User: How can a small helical binder fit a surface where greasy side chains sit among charged groups and polar loops? The target is the tryptophan synthase alpha chain from Candidatus Kryptonia, and the binder has 74 residues.

Target: MNRIEKVLNQKKKLFIPYITPEFPVKGVTLPLLEALVDAGSDMIEMGIPFSDPIADGPTIQHSSYVALKNGVNLKKIFSLVAEFRKNYSTPLILMGYINSILAWGLEKFICEAVSSGVDGLIVADLPVEEADELIRVSQDFKFSNIFLVAPTSSDERIKMISEKSTHFVYCVSVTGVTGEREDFGGEEFENFMRRVKANSKKPYVVGFGISKREHVMRAWQWADGVVVGSALIKQLFGVEDISKCVKIAYEFINELKNGLVEAKG

Starting binder: SRETVEDLIIIHFLMHGFEASIVKRINELFFEESLEAAIRYLRRVHNSGSTPFFVRHLRAQHRFYQRALARERQ

Model: It needs to cover the nonpolar patches while leaving polar groups either a partner or access to water. Every structure and every shift in binding described here is a computational prediction, untested by experiment. Each mutant is compared with the reference, the best design so far, which is initially your starting binder.

User: What does Arg56Gly do to the binder?

Model: Arg56, in helix 4, lies against the target's Asp52 and forms a salt bridge with it. The mutant is a poorer predicted binder. Its placement is uncertain, but glycine cannot supply that charge pair and may also loosen the helix.

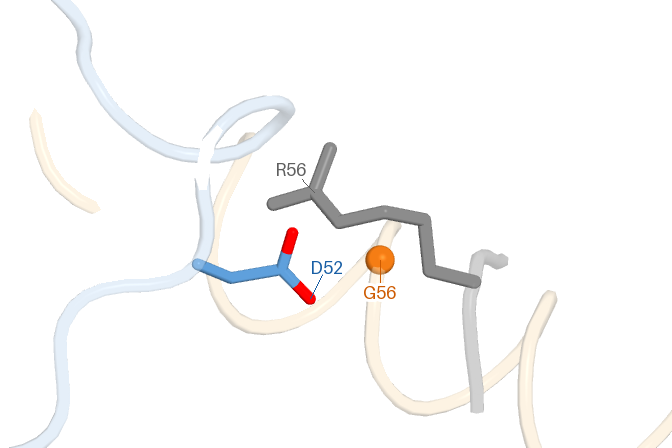
Arg56Gly beside target Asp52, with the old side chain in gray, the new one in orange and the target in blue. Here and below, any dashes link polar atoms that lie close in one sampled model; the text follows the consensus of the predictions, so the two can differ.

User: And Ser50Phe?

Model: The binder's Ser50, also in helix 4, rests against target Ile54. Predicted affinity falls. No reliable bound structure emerges, so it is only an inference that the ring is too bulky for a spot so near the target's loop.

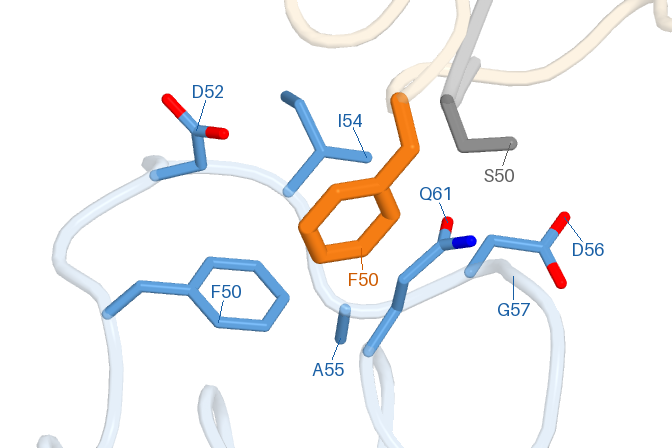
Ser50Phe with nearby target residues, including Asp52, Ile54, Gly57 and Gln61.

User: What about His12Val + Ala20Tyr?

Model: His12, in helix 1, touches target Tyr97 and hydrogen-bonds to it. Ala20, in helix 2, only grazes target Val174 and Glu180. The pair ranks about level with the reference and is not kept. Val12 still touches Tyr97 without the hydrogen bond, Tyr20 settles against target Pro151 and Val174, and binder Asp7 adds contact with target Ser153. A gain at one position may offset a loss at the other, or both swaps may be neutral.

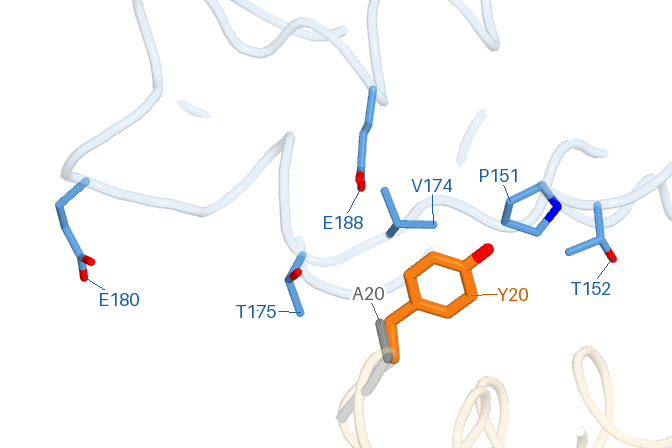
Ala20Tyr with target residues including Pro151, Thr152, Val174 and Glu188.

User: How does Glu3Pro fare?

Model: Glu3, in helix 1, hydrogen-bonds to the side chain and backbone of target Ser154 and leans on Arg157. Predicted affinity is essentially unchanged, so the reference stays. Pro3 merely brushes Arg157, while binder Asp7, Ile10 and His16 gain contacts with target Ser153, Ala150 and Pro58, respectively. These may compensate, and proline is often tolerated in a helix's first turn.

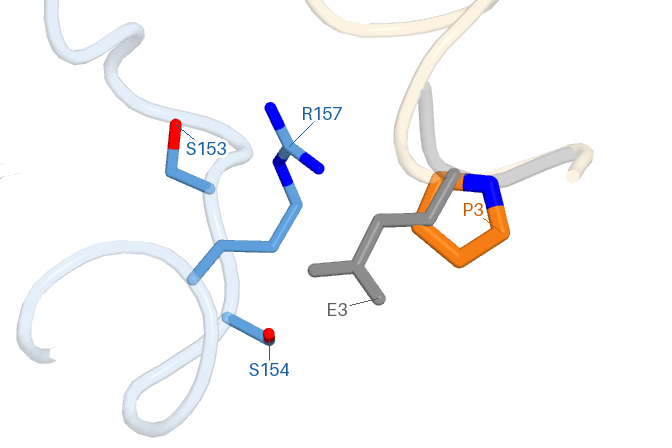
Glu3Pro beside target Ser153, Ser154 and Arg157.

User: What happens with Ala20His?

Model: The alanine has only its glancing contact with target Val174 and Glu180. This mutant ranks about the same and is set aside. Histidine just skims target Val174, Thr175 and Glu188, so it probably buries little extra surface.

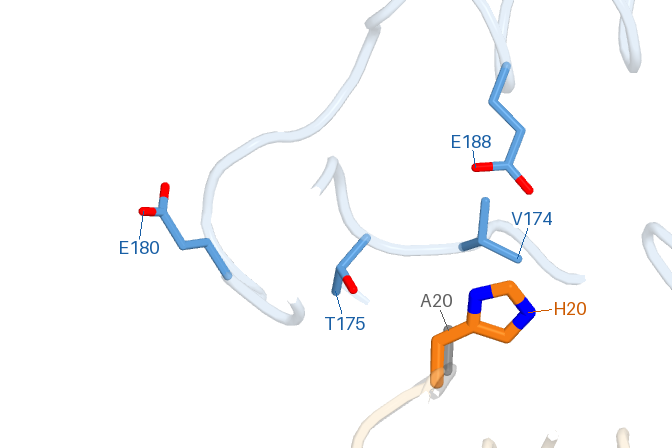
Ala20His near target Val174, Thr175, Glu180 and Glu188.

User: And Asp7Leu?

Model: Asp7, in helix 1, hydrogen-bonds to target Ser153 and sits against Arg157 in a salt bridge. Predicted affinity falls sharply. There is no trustworthy model of the new contacts, but leucine can make neither polar interaction and may leave those target groups without a partner.

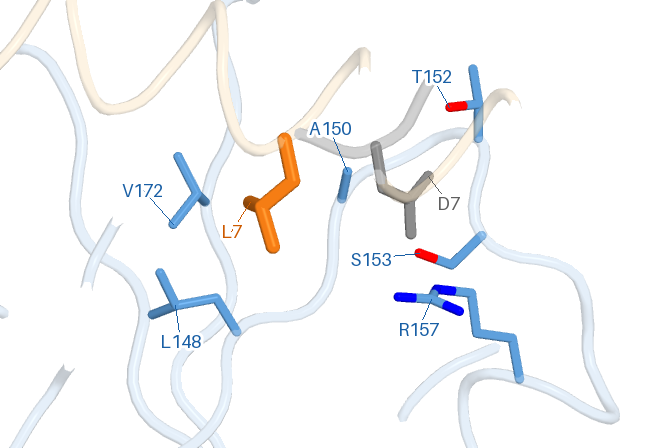
Asp7Leu among target residues including Ala150, Thr152, Ser153 and Arg157.

User: What about Asp7Tyr?

Model: This replaces the same link to target Ser153 and Arg157, and the mutant ranks far worse. Its bound arrangement is unresolved. Tyrosine can hydrogen-bond, but it is large and uncharged, so the two swaps suggest that this site needs a compact, negatively charged group.

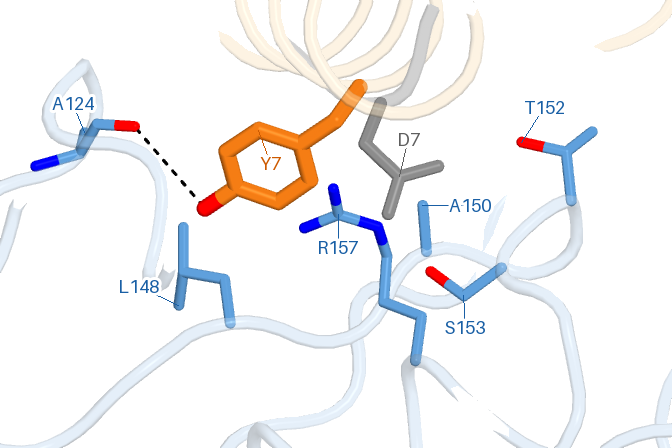
Asp7Tyr among target residues including Leu148, Thr152, Ser153 and Arg157.

User: How does Met15Trp + Ser50Gln compare?

Model: Met15, in helix 1, nestles among target Tyr97, Ala124 and Phe208, while Ser50 touches target Ile54. The combination is computed to be unfavorable and gives no dependable structure. Both replacements are larger, so crowding is plausible, but neither can be singled out.

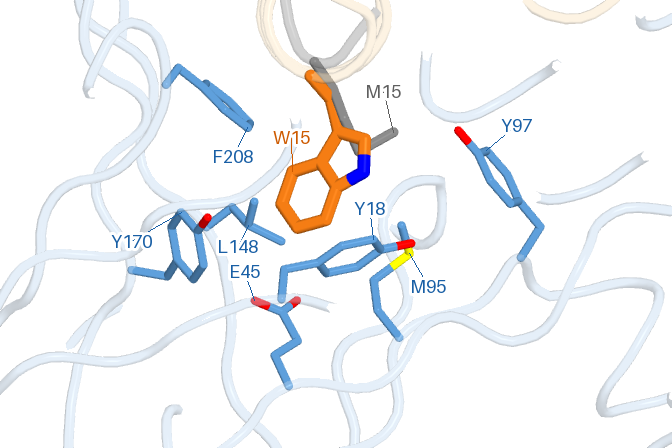
Met15Trp with target residues including Met95, Tyr97, Leu148 and Phe208.

User: What does Glu3Asp + Gly17Val do?

Model: Glu3 contacts target Ser154 and Arg157. Gly17, in the loop after helix 1, has no lasting contact with the target. This mutant is expected to be a much weaker binder, and where it would sit is unclear. Since position 3 tolerates proline, valine may be straining a turn that needs glycine's flexibility, although an effect of the aspartate cannot be excluded.

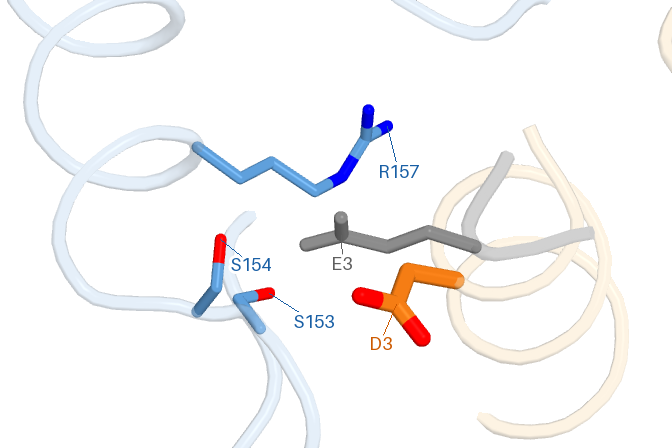
Glu3Asp beside target Ser153, Ser154 and Arg157.

User: And Met15Gln?

Model: Methionine occupies the patch formed by target Tyr97, Ala124 and Phe208. With glutamine, the design ranks worse. The new contacts cannot be assigned reliably, but glutamine is similar in size, so the likely cost is placing a polar amide in nonpolar surroundings.

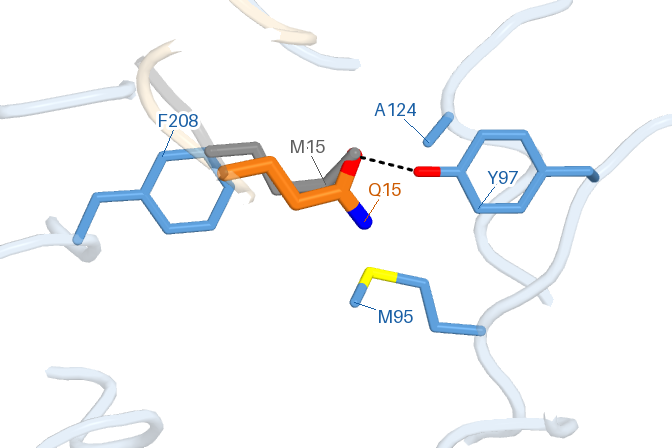
Met15Gln with target Met95, Tyr97, Ala124 and Phe208.

User: What about Arg56Tyr?

Model: The arginine pairs with target Asp52. Predicted affinity falls, and the modelling yields no convincing placement. With both glycine and a large aromatic residue unfavorable here, the missing positive charge is the simplest shared explanation.

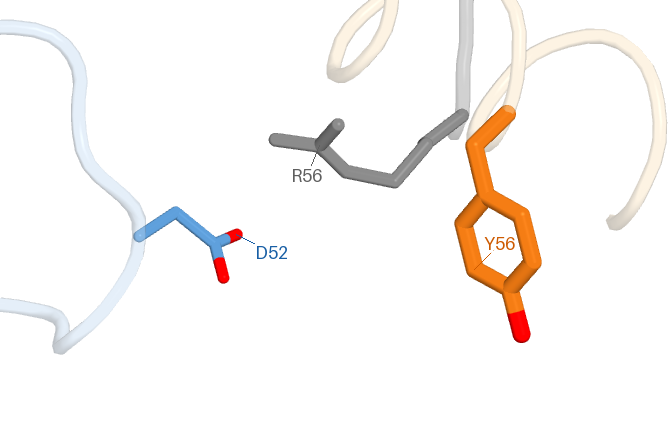
Arg56Tyr beside target Asp52.

User: How does Ala20Phe fare?

Model: Ala20 scarcely reaches target Val174 and Glu180. The mutant is a better predicted binder and becomes the reference. Phe20 lies against target Pro151, Thr152, Val174 and Glu188. Meanwhile, binder Ile10 shifts from target Thr152 to Ala150 and Pro151, and binder His12 loses its packing against target Tyr97.

The nonpolar ring probably covers surface that alanine and the more polar histidine leave open. Tyrosine reaches part of this patch too, but its hydroxyl or the accompanying His12Val may cancel the benefit.

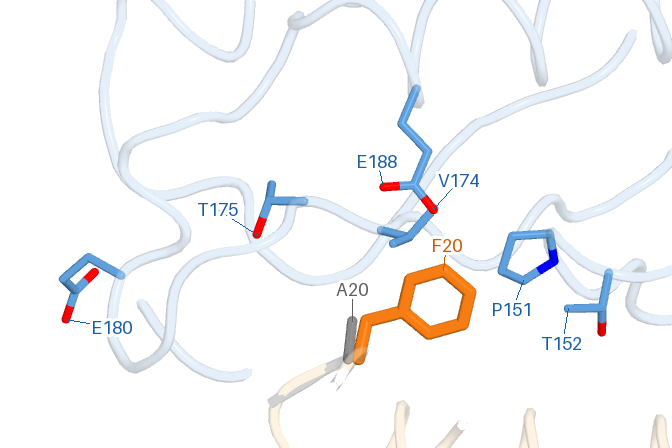
Ala20Phe with target residues including Pro151, Thr152, Val174 and Glu188.

User: What does Ile10Thr do on that background?

Model: Ile10, in helix 1, now touches target Ala150 and Pro151. Predicted affinity rises, and the swap joins Phe20 in the reference. Thr10 contacts target Ala150 and Thr152 and hydrogen-bonds to the latter. Binder Asp7 gains hydrogen bonds to Thr152 and the backbone of target Ser153, and binder Glu6 also meets Thr152. Packing is lost between Asp7 and target Arg157, and between binder His16 and target Phe50. The smaller, polar side chain seems to permit a richer hydrogen-bond network that outweighs those losses.

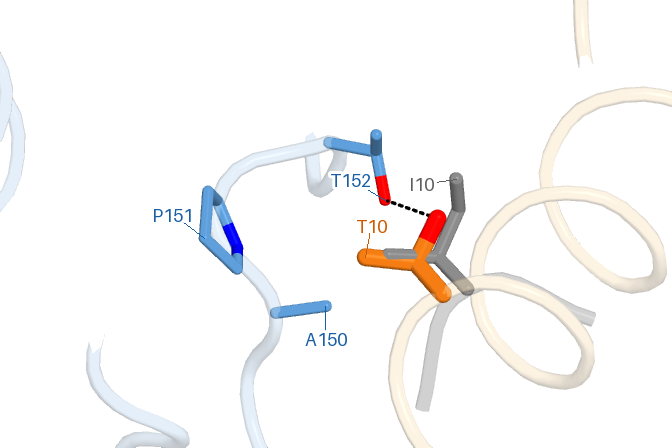
Ile10Thr beside target Ala150, Pro151 and Thr152.

User: And Thr4Ile + Pro52Lys?

Model: Thr4, in helix 1, touches target Pro127 and hydrogen-bonds to Glu129. Pro52, in helix 4, makes only faint contact with target Ile54. The pair ranks better, so both swaps enter the reference. Ile4 rests against Pro127 and Glu129 without the hydrogen bond, and Lys52 remains at the fringe of Ile54. Binder Phe53 gains contact with Ile54, while binder Glu3 loses its bond to the backbone of target Ser154. Better nonpolar packing at position 4 or a more regular helix without proline could explain the result, but their shares cannot be separated.

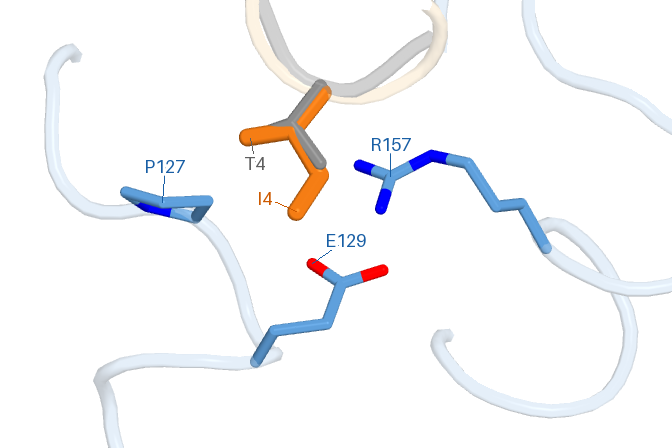
Thr4Ile with target Pro127, Glu129 and Arg157.

User: What happens with Glu6Lys + Phe53Tyr?

Model: Glu6, in helix 1, touches target Thr152, and Phe53, in helix 4, sits among target Ile54, Pro58 and Gln61. The mutant is expected to be a weaker binder and is dropped. Lys6 still meets Thr152, but Tyr53 moves to the target's Pro53, and binder Ser50 loses contact with target Gly57. The displaced ring may fit this loop less well, though the charge reversal could also contribute.

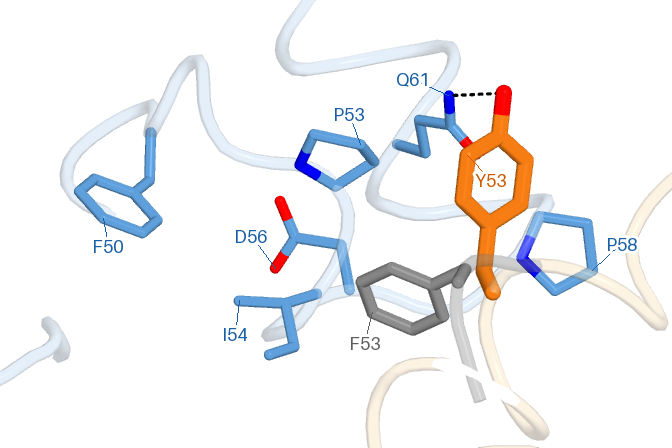
Binder Phe53Tyr with target residues including Pro53, Ile54, Pro58 and Gln61.

User: How about Ile4Arg + Phe53Trp?

Model: Ile4 lies on target Pro127 and Glu129, and Phe53 on target Ile54, Pro58 and Gln61. This pair is computed to be unfavorable, leaving the reference unchanged. Arg4 keeps both neighbors and adds a salt bridge to target Glu130. Trp53 touches target Pro53 and Ile54 but leaves Pro58 and Gln61. Binder Glu3 and Ser50 also lose contact with target Arg157 and Gly57, respectively. Both larger rings at position 53 thus accompany a poorer prediction, which suggests a size limit, although neither is tested alone.

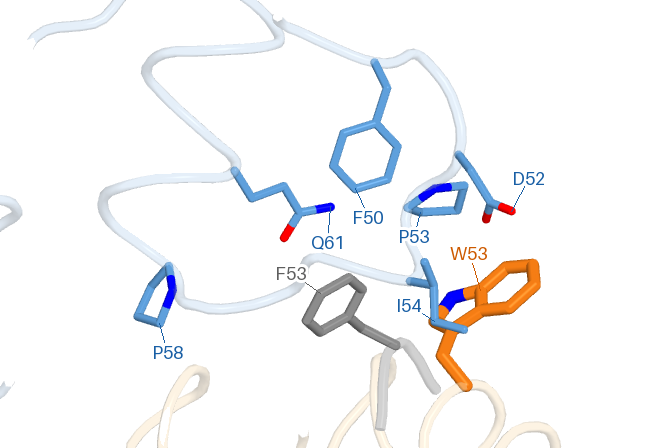
Binder Phe53Trp with target residues including Pro53, Ile54, Pro58 and Gln61.

User: Which design ranks best overall?

Model: The one carrying Thr4Ile + Ile10Thr + Ala20Phe + Pro52Lys. It is a far better predicted binder than the start, and its interface is modelled with confidence.

Its sequence: SREIVEDLITIHFLMHGFEFSIVKRINELFFEESLEAAIRYLRRVHNSGSTKFFVRHLRAQHRFYQRALARERQ

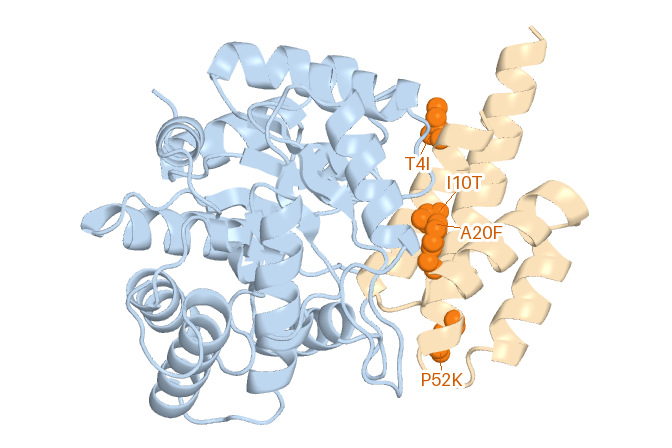
The whole final complex, with the target in pale blue, the binder in pale orange and the side chains that differ from the start as orange spheres.

User: So what does this target want from a binder?

Model: The predictions favor a polar anchor beside a nonpolar strip on helix 1. Binder Asp7 pairs with target Arg157 and hydrogen-bonds to Thr152 and Ser153, supported by a small hydroxyl-bearing residue at binder position 10. Binder Leu8, Ile11 and Leu14 line the strip, though they are not varied here, and the flexible, nonpolar Met15 reaches target Met95, Ala124 and Phe208.

Elsewhere on the binder, they favor phenylalanine at 20 over target Pro151 and Val174, with nearby Lys24 modelled in a salt bridge to target Glu188. Helix 4 does best with a small residue at 50, phenylalanine at 53, and arginine at 56 facing target Asp52. Binder Ile4 and Lys52 are supported as a pair.

The predictions argue against removing the charge at 7 or 56, putting a polar amide at 15, or adding a bulky ring at 50. More tentatively, since the evidence comes from paired swaps, they also disfavor tryptophan at 15, larger rings at 53 and replacing the loop glycine at 17.